Mutations of a minibinder against a bacterial SET domain-containing protein

An asparagine on a surface loop, with a histidine beside it and several tyrosines nearby, marked the binding site on a bacterial SET domain-containing protein. The binder was a helical miniprotein of 68 residues. All structures and binding outcomes came from computational prediction, and none was measured in an assay.

Target sequence: MASSNLYDIRIKKTEAGLGLVSFSFIKKGKTIIEYVGHRVSTKNDLRNRYIFNVNKRIDIDGSPRWNKARYINHSCRPNCEALERRGRIFIVSKRSIQSGEELLFNYGKEYFDEYIKTSGCCCEKCN

Starting binder sequence: QEVVPVDEMSAMEQIVEFVMNLRRLRKRGKISEAEKKRLKKAFNASRRNGDYKEAKRLFREVQALANQ

In silico complex, binder last:
């Protein structure tokens, strides 16, 4: 199936691991991709690393590999943000993104405290 | 179903999966709390220092133990 994305976004291998990289220039404030997956009730209280909370009733289980947004790494100084609109989660640029830049968003305080804080943040700003 | 190779994971997936595997080993009594903390520090130090070969070695060792 041909991609409906306006931007050339690819999974790229680095020594640190896979990341999602833009090979397009993206202006600030543009919707890049959607965080997709299986929609589940928050009452199930799922705790896998791909659960994205949408609202008080709905989570998205983003574990399917067709969810390219699962490959976006964390940064304390992100170039993207995740925004909820009518029950859907969109990855939106926070500033202009140049060709060759990795997409990064802030995973949030709870995720940071659980997995990143005790391990030390690996983003460029914190190192 | 299958064990995902570390090379098929994002940087964040590697960090999270390593922590989850340490928790699995600790819950099963396969490692002590002190060993869990030591392994977590070693893994994180390796990544912070850019020693990704060592980080992957530790990842694979812990993953193999957790999947026995």
């Amino acid at each position: 199936m041909a991609s409906s994305n306006l931007y050339d976004i690819r999974i790229k291998k680095t020594e640190a691991g896979l990341g999602l990289v833009s090979f397009s220039f993206i202006k600030k404030g543009k919707t890049i991709i959607e965080y997709v997956g299986h929609r589940v009730s928050t009452k199930n209280d799922l705790r896998n690393r791909y659960i994205f909370n949408v609202n008080k009733r709905i989570d998205i289980d983003g574990s399917p590999r067709w969810n390219k947004a699962r490959y976006i790494n964390h940064s304390c100084r992100p170039n993207c943000e995740a925004l909820e609109r009518r029950g859907r989660i969109f990855i939106v640029s926070k500033r202009s993104i140049q060709s060759g830049e990795e997409l990064l968003f802030n995973y949030g305080k709870e995720y940071f405290d659980e997995y990143i804080k005790t391990s030390g943040c690996c983003c460029e700003k914190c190192n | 179903q299958e064990v995902v190779p570390v090379d098929e994971m994002s940087a964040m997936e590697q960090i999270v999966e390593f922590v989850m595997n340490l928790r699995r080993l600790r819950k099963r009594g396969k490692i002590s709390e002190a060993e869990k903390k030591r392994l977590k520090k070693a893994f994180n130090a390796s990544r912070r220092n850019g020693d990704y070969k060592e980080a992957k070695r530790l990842f694979r060792e812990v993953q193999a133990l957790a999947n026995q």

That asparagine, target N73, hydrogen-bonded to binder residues 10 to 12, where the N-terminal loop entered helix 1. The rest of this helix lay along target R49, Y50 and Y115, while helices 2 and 3 reached target S119 and A16. Each variant carried mutations in the binder and was compared with the best design so far, the incumbent.

Variant 1. With E8Y/A11S/N44Q/Y52K, predicted recognition of the target was far poorer than in the starting design, and no reliable complex emerged. The backbone of A11 had bonded to target L18 and N73, N44 to target S119, and Y52 had rested against target E15 and A16. Loop residue E8 had been peripheral. The loss could not be assigned to any one mutation.

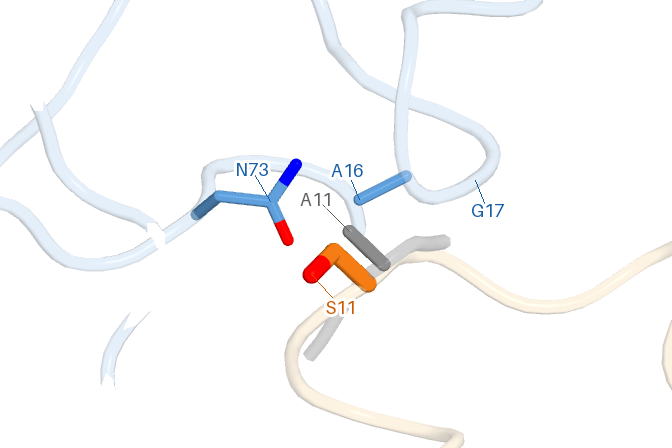
A11S beside target A16, G17 and N73, with the old side chain gray, the new one orange and target residues blue. Each close-up shows one of several predicted models, with close polar atoms joined by dashes; a bond that most other predictions lack is treated as absent in the text.

Variant 2. The E13D variant's affinity was estimated to be higher than the incumbent's, and it was carried forward. The shorter acid in helix 1 still hydrogen-bonded to and lay against target Y50, but gave up the salt bridge to target R70. Binder S10 left target Y71, while binder M20, R23 and K40 gained contacts with target Y115, the E114 backbone and S119, respectively. A shorter side chain may have let the helices settle more favorably.

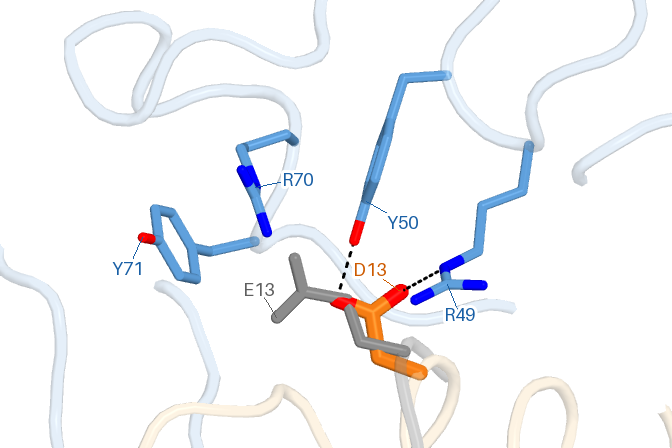
E13D with target R49, Y50, R70 and Y71.

Variant 3. Were E17R adopted, the target was expected to be held more weakly, and the incumbent stayed. E17, in helix 1, had formed a salt bridge with target R49, and arginine put a positive charge there instead. Repulsion was the likely cause, and the contacts of binder M20 with target Y115 and binder K40 with target S119 also disappeared.

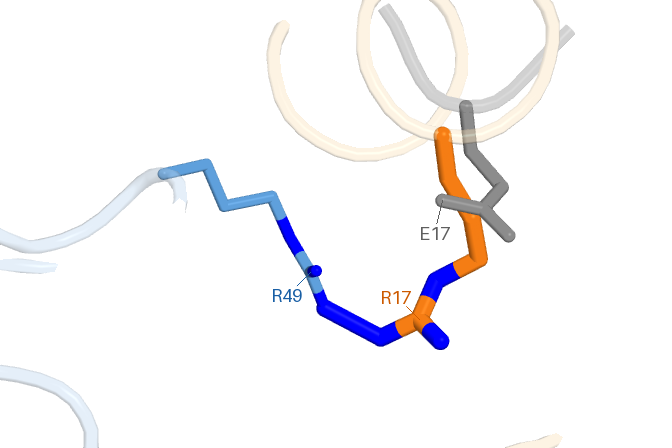
E17R with target R49.

Variant 4. E8D/A11P/D13E/M20L was set against the incumbent, and its predicted binding was far inferior, with no dependable placement. E8 had paired with target R65, D13 with target Y50, and M20 had lain against target Y115. Proline lacks an amide hydrogen and could have disrupted the backbone bonding of residue 11 to target L18 and N73, but its effect was not isolated.

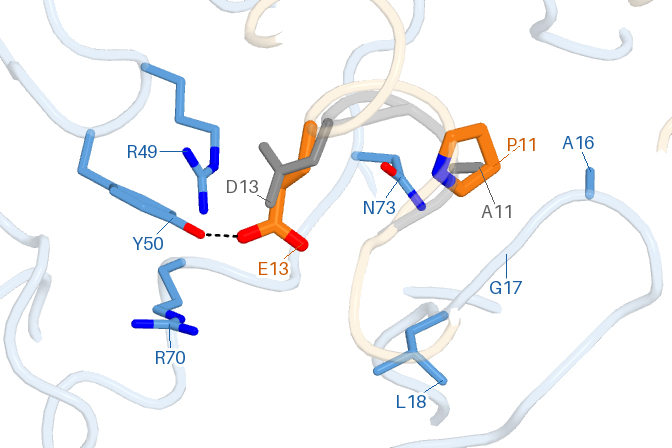
D13E and A11P with target A16, G17, L18, R49, Y50, R70 and N73.

Variant 5. The modelled grip of V4L neither tightened nor loosened appreciably, so valine stayed. In the N-terminal loop, valine had only grazed target R65, and leucine grazed target R65 and R70. An extra carbon at the fringe of the interface apparently offered little.

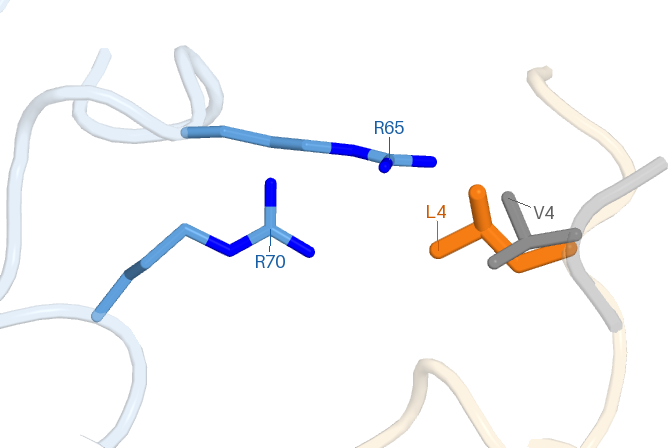
V4L with target R65 and R70.

Variant 6. With M12F on the binder, predicted affinity roughly matched the incumbent's, and methionine was retained. Phenylalanine, near the start of helix 1, kept the backbone bond to target N73 and the fit against target N73, H74, Y107 and I116, and also reached target Y111. Binder S10 gained contacts with target Y71 and N73, while binder K40 lost target S119. This partly aromatic pocket seemed to accept either hydrophobic side chain.

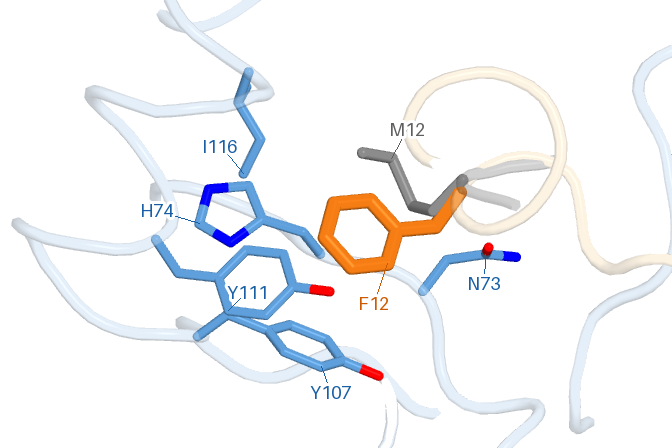
M12F with target N73, H74, Y107, Y111 and I116.

Variant 7. In the E8P variant, computed recognition was far poorer than in the incumbent, and the binder could not be placed with confidence. E8 had formed a salt bridge with target R65, but the starting design had docked without it. Proline may instead have distorted the loop just before binder M9, whose backbone bonded to target L18.

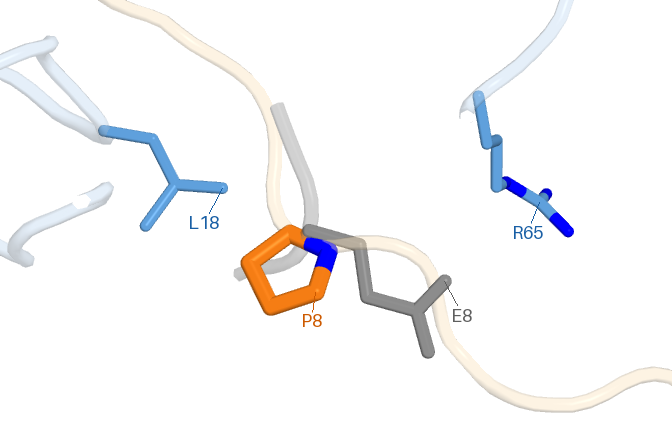
E8P with target L18 and R65.

Variant 8. The R47V variant's affinity was estimated to be far lower than the incumbent's. From helix 2, the arginine had hydrogen-bonded to the backbone of target A16, whereas valine only brushed target G120 and C122. Binder Q14 took up a bond to that backbone, binder N44 shifted its bond from target S119 to T118, and binder R23 and K40 lost contacts. The long hydrogen-bond donor probably helped to anchor helix 2 in a way that valine could not.

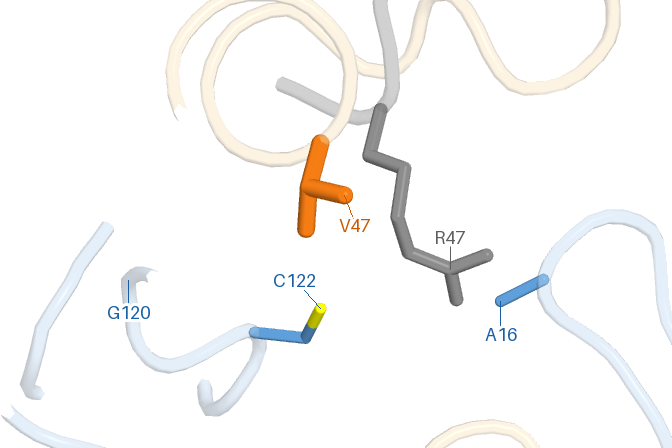
R47V with target A16, G120 and C122.

Variant 9. Were V4A/D7E/D13G/Y52L adopted, the hold on the target was predicted to be much weaker. Loop positions 4 and 7 remained marginal, and L52 in helix 3 lay against target E15 and A16 as tyrosine had. G13 lost both the hydrogen bond and the packing with target Y50, despite new contacts elsewhere. Glycine also tends to destabilize helices, making it a plausible but unproven cause.

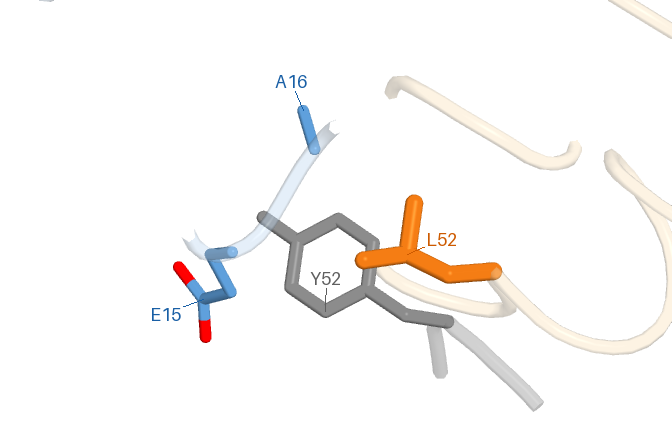
Y52L with target E15 and A16.

Variant 10. M9A/M12Y/Q14Y/V16L was compared with the incumbent, and its computed binding was far inferior, with no trustworthy complex. M9 had bonded through its backbone to target L18, and Q14 had been peripheral. M12 had filled the pocket by target H74, and V16 had sat among target R49, Y111 and Y115. Enlarging both may have crowded this face of helix 1, although the mutations were not separated.

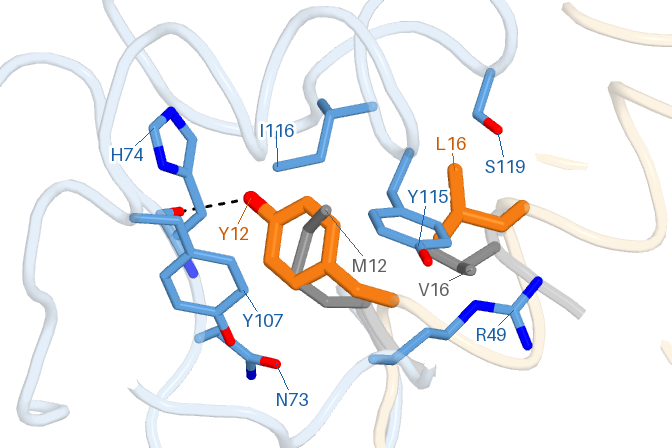
M12Y and V16L with target R49, N73, H74, Y107, Y115, I116 and S119.

Variant 11. The predicted grip of D13T/E17Y/R23K/R47E loosened greatly, and its position on the target was uncertain. The original residues had made polar contacts with target Y50, R49, E114 and A16, respectively. Removing the acid at 17 and the arginine at 47 was consistent with the losses in variants 3 and 8, but individual contributions remained unknown.

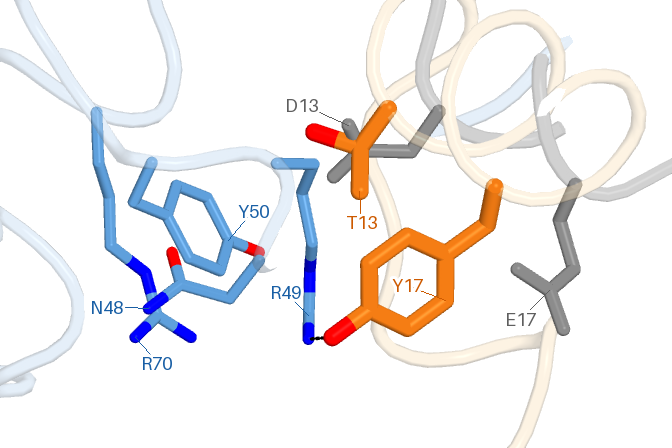
D13T and E17Y with target N48, R49, Y50 and R70.

Variant 12. With M9I/D13A/R23Y/K40S on the binder, predicted affinity increased, and this variant became the incumbent. I9 kept the backbone bond to target L18, and A13 touched target Y50 without a hydrogen bond. Y23 gave up the bonds to target E114, and S40, in helix 2, only skimmed target T118. Meanwhile binder E2 formed a salt bridge with target R49, binder V4 settled against that arginine, and binder S10 regained target Y71. A better-seated N-terminal loop may have outweighed the lost polar contacts, though no single mutation could be credited.

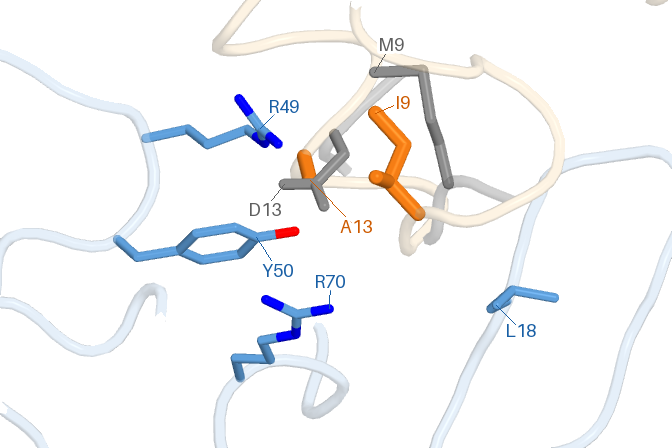
M9I and D13A with target L18, R49, Y50 and R70.

Variant 13. In D7Y/E8P/M12I/N44W, modelled recognition was far poorer than in the incumbent, and no reliable arrangement was found. D7 and E8 had made only slight contact, M12 had occupied its pocket, and N44 had bonded to the backbone of target S119. E8P had been damaging alone in variant 7 and might have sufficed here too.

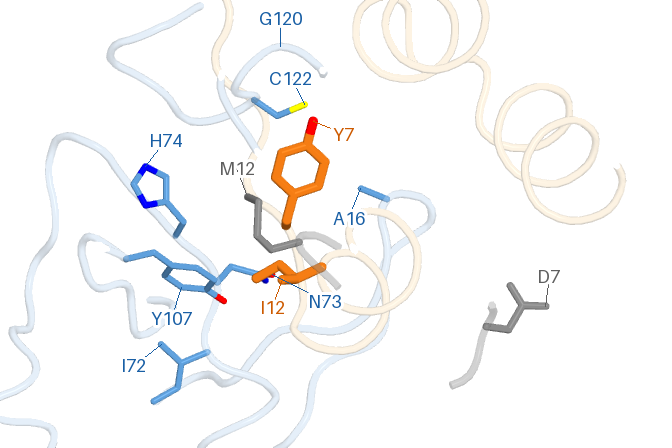
M12I and D7Y, laid onto the earlier design's pose, with target A16, I72, N73, H74, Y107, G120 and C122.

Variant 14. The affinity of S10F/A13L/R47Q/Y52F was estimated to be far lower, and its docking was unresolved. S10 had bonded to target N73, A13 had touched target Y50, and R47 and Y52 had both met target A16. Bulk at positions 10 and 13, or the loss of the arginine, could each have contributed.

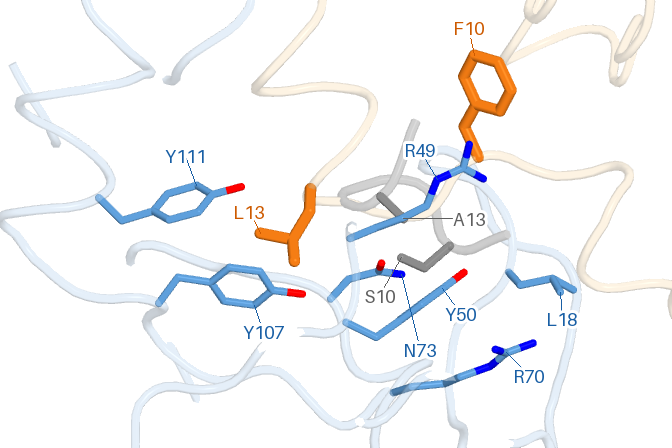
A13L and S10F with target L18, R49, Y50, R70, N73, Y107 and Y111.

Variant 15. Were A11L adopted, the target was expected to be held far more weakly. Leucine kept alanine's contacts with target A16, L18 and N73 and added target C122. Binder Q14 and K56 gained bonds to the target backbone, but binder R47 lost its bond to target A16, and binder M20 left target R49. The larger side chain may have displaced the arginine, whose bond had also been lost in variant 8.

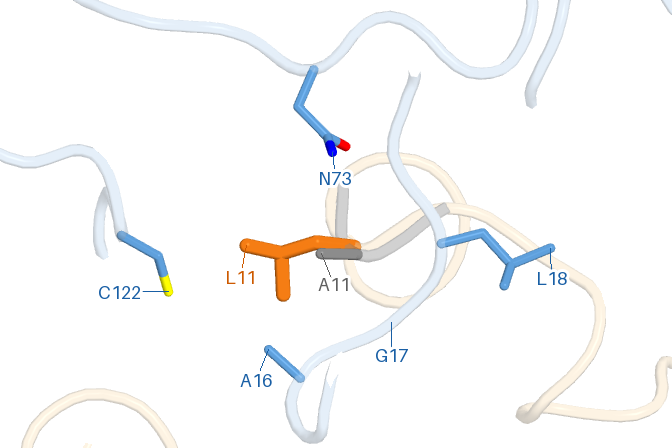
A11L with target A16, G17, L18, N73 and C122.

Variant 16. S10K was set against the incumbent, and its predicted binding was far inferior, with no credible placement. At the entry to helix 1, serine had nestled against target Y71 and hydrogen-bonded to target N73. A long, charged lysine probably did not fit there, and serine's ability to cap a helix may also have mattered.

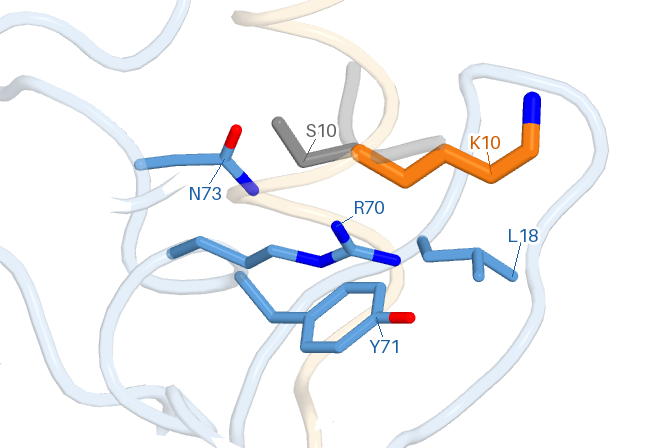
S10K, laid onto the earlier design's pose, with target L18, R70, Y71 and N73.

Variant 17. The computed grip of I9A loosened greatly. Alanine kept the backbone bond to target L18, while binder E2 lost its salt bridge with target R49 and binder E8 gained one with target R65. These contacts did not explain so large a drop. A larger hydrophobic side chain may have supported the shape of the loop.

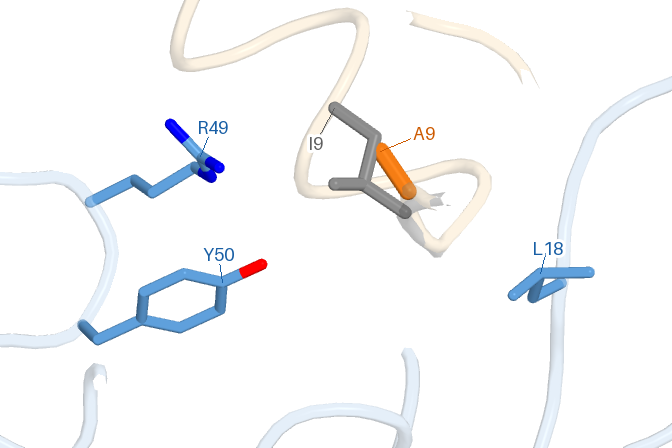
I9A with target L18, R49 and Y50.

Variant 18. With M20L on the binder, predicted affinity roughly matched the incumbent's, and methionine was kept. Both helix 1 side chains lay against target N48, R49 and Y115, suggesting that either medium-sized hydrophobic residue could cover this patch.

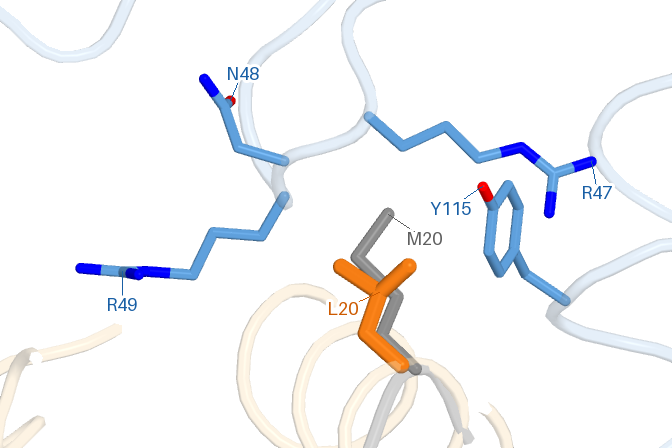
M20L with target R47, N48, R49 and Y115.

Variant 12 was the best design overall, differing from the start by M9I/E13A/R23Y/K40S. Its interface was modelled with confidence, and its predicted binding was far better than that of the starting design.

Final binder sequence: QEVVPVDEISAMAQIVEFVMNLYRLRKRGKISEAEKKRLSKAFNASRRNGDYKEAKRLFREVQALANQ

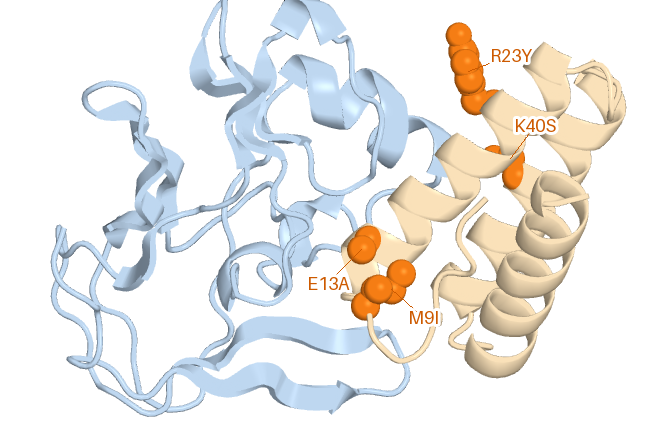
The final complex, with the target pale blue, the binder pale orange and the side chains that differ from the start as orange spheres.

The predictions favored an interface built on binder residues 9 to 12, whose backbone bonded to target L18 and N73. They favored isoleucine or methionine at 9, serine at 10, alanine at 11, and methionine or phenylalanine in the pocket at 12. Farther along helix 1, they favored a short side chain, aspartate or alanine, at 13 against target Y50, glutamate at 17 opposite target R49, and methionine or leucine at 20. Arginine at binder position 47 was preferred for reaching the backbone of target A16. Binder V16, V19, N44 and Y52 completed the interface but were never varied alone, and the salt bridges to target R70 and E114 appeared dispensable. The changes to avoid, according to the predictions, were proline at 8, alanine at 9, lysine at 10, leucine at 11, a positive charge at 17 and valine at 47.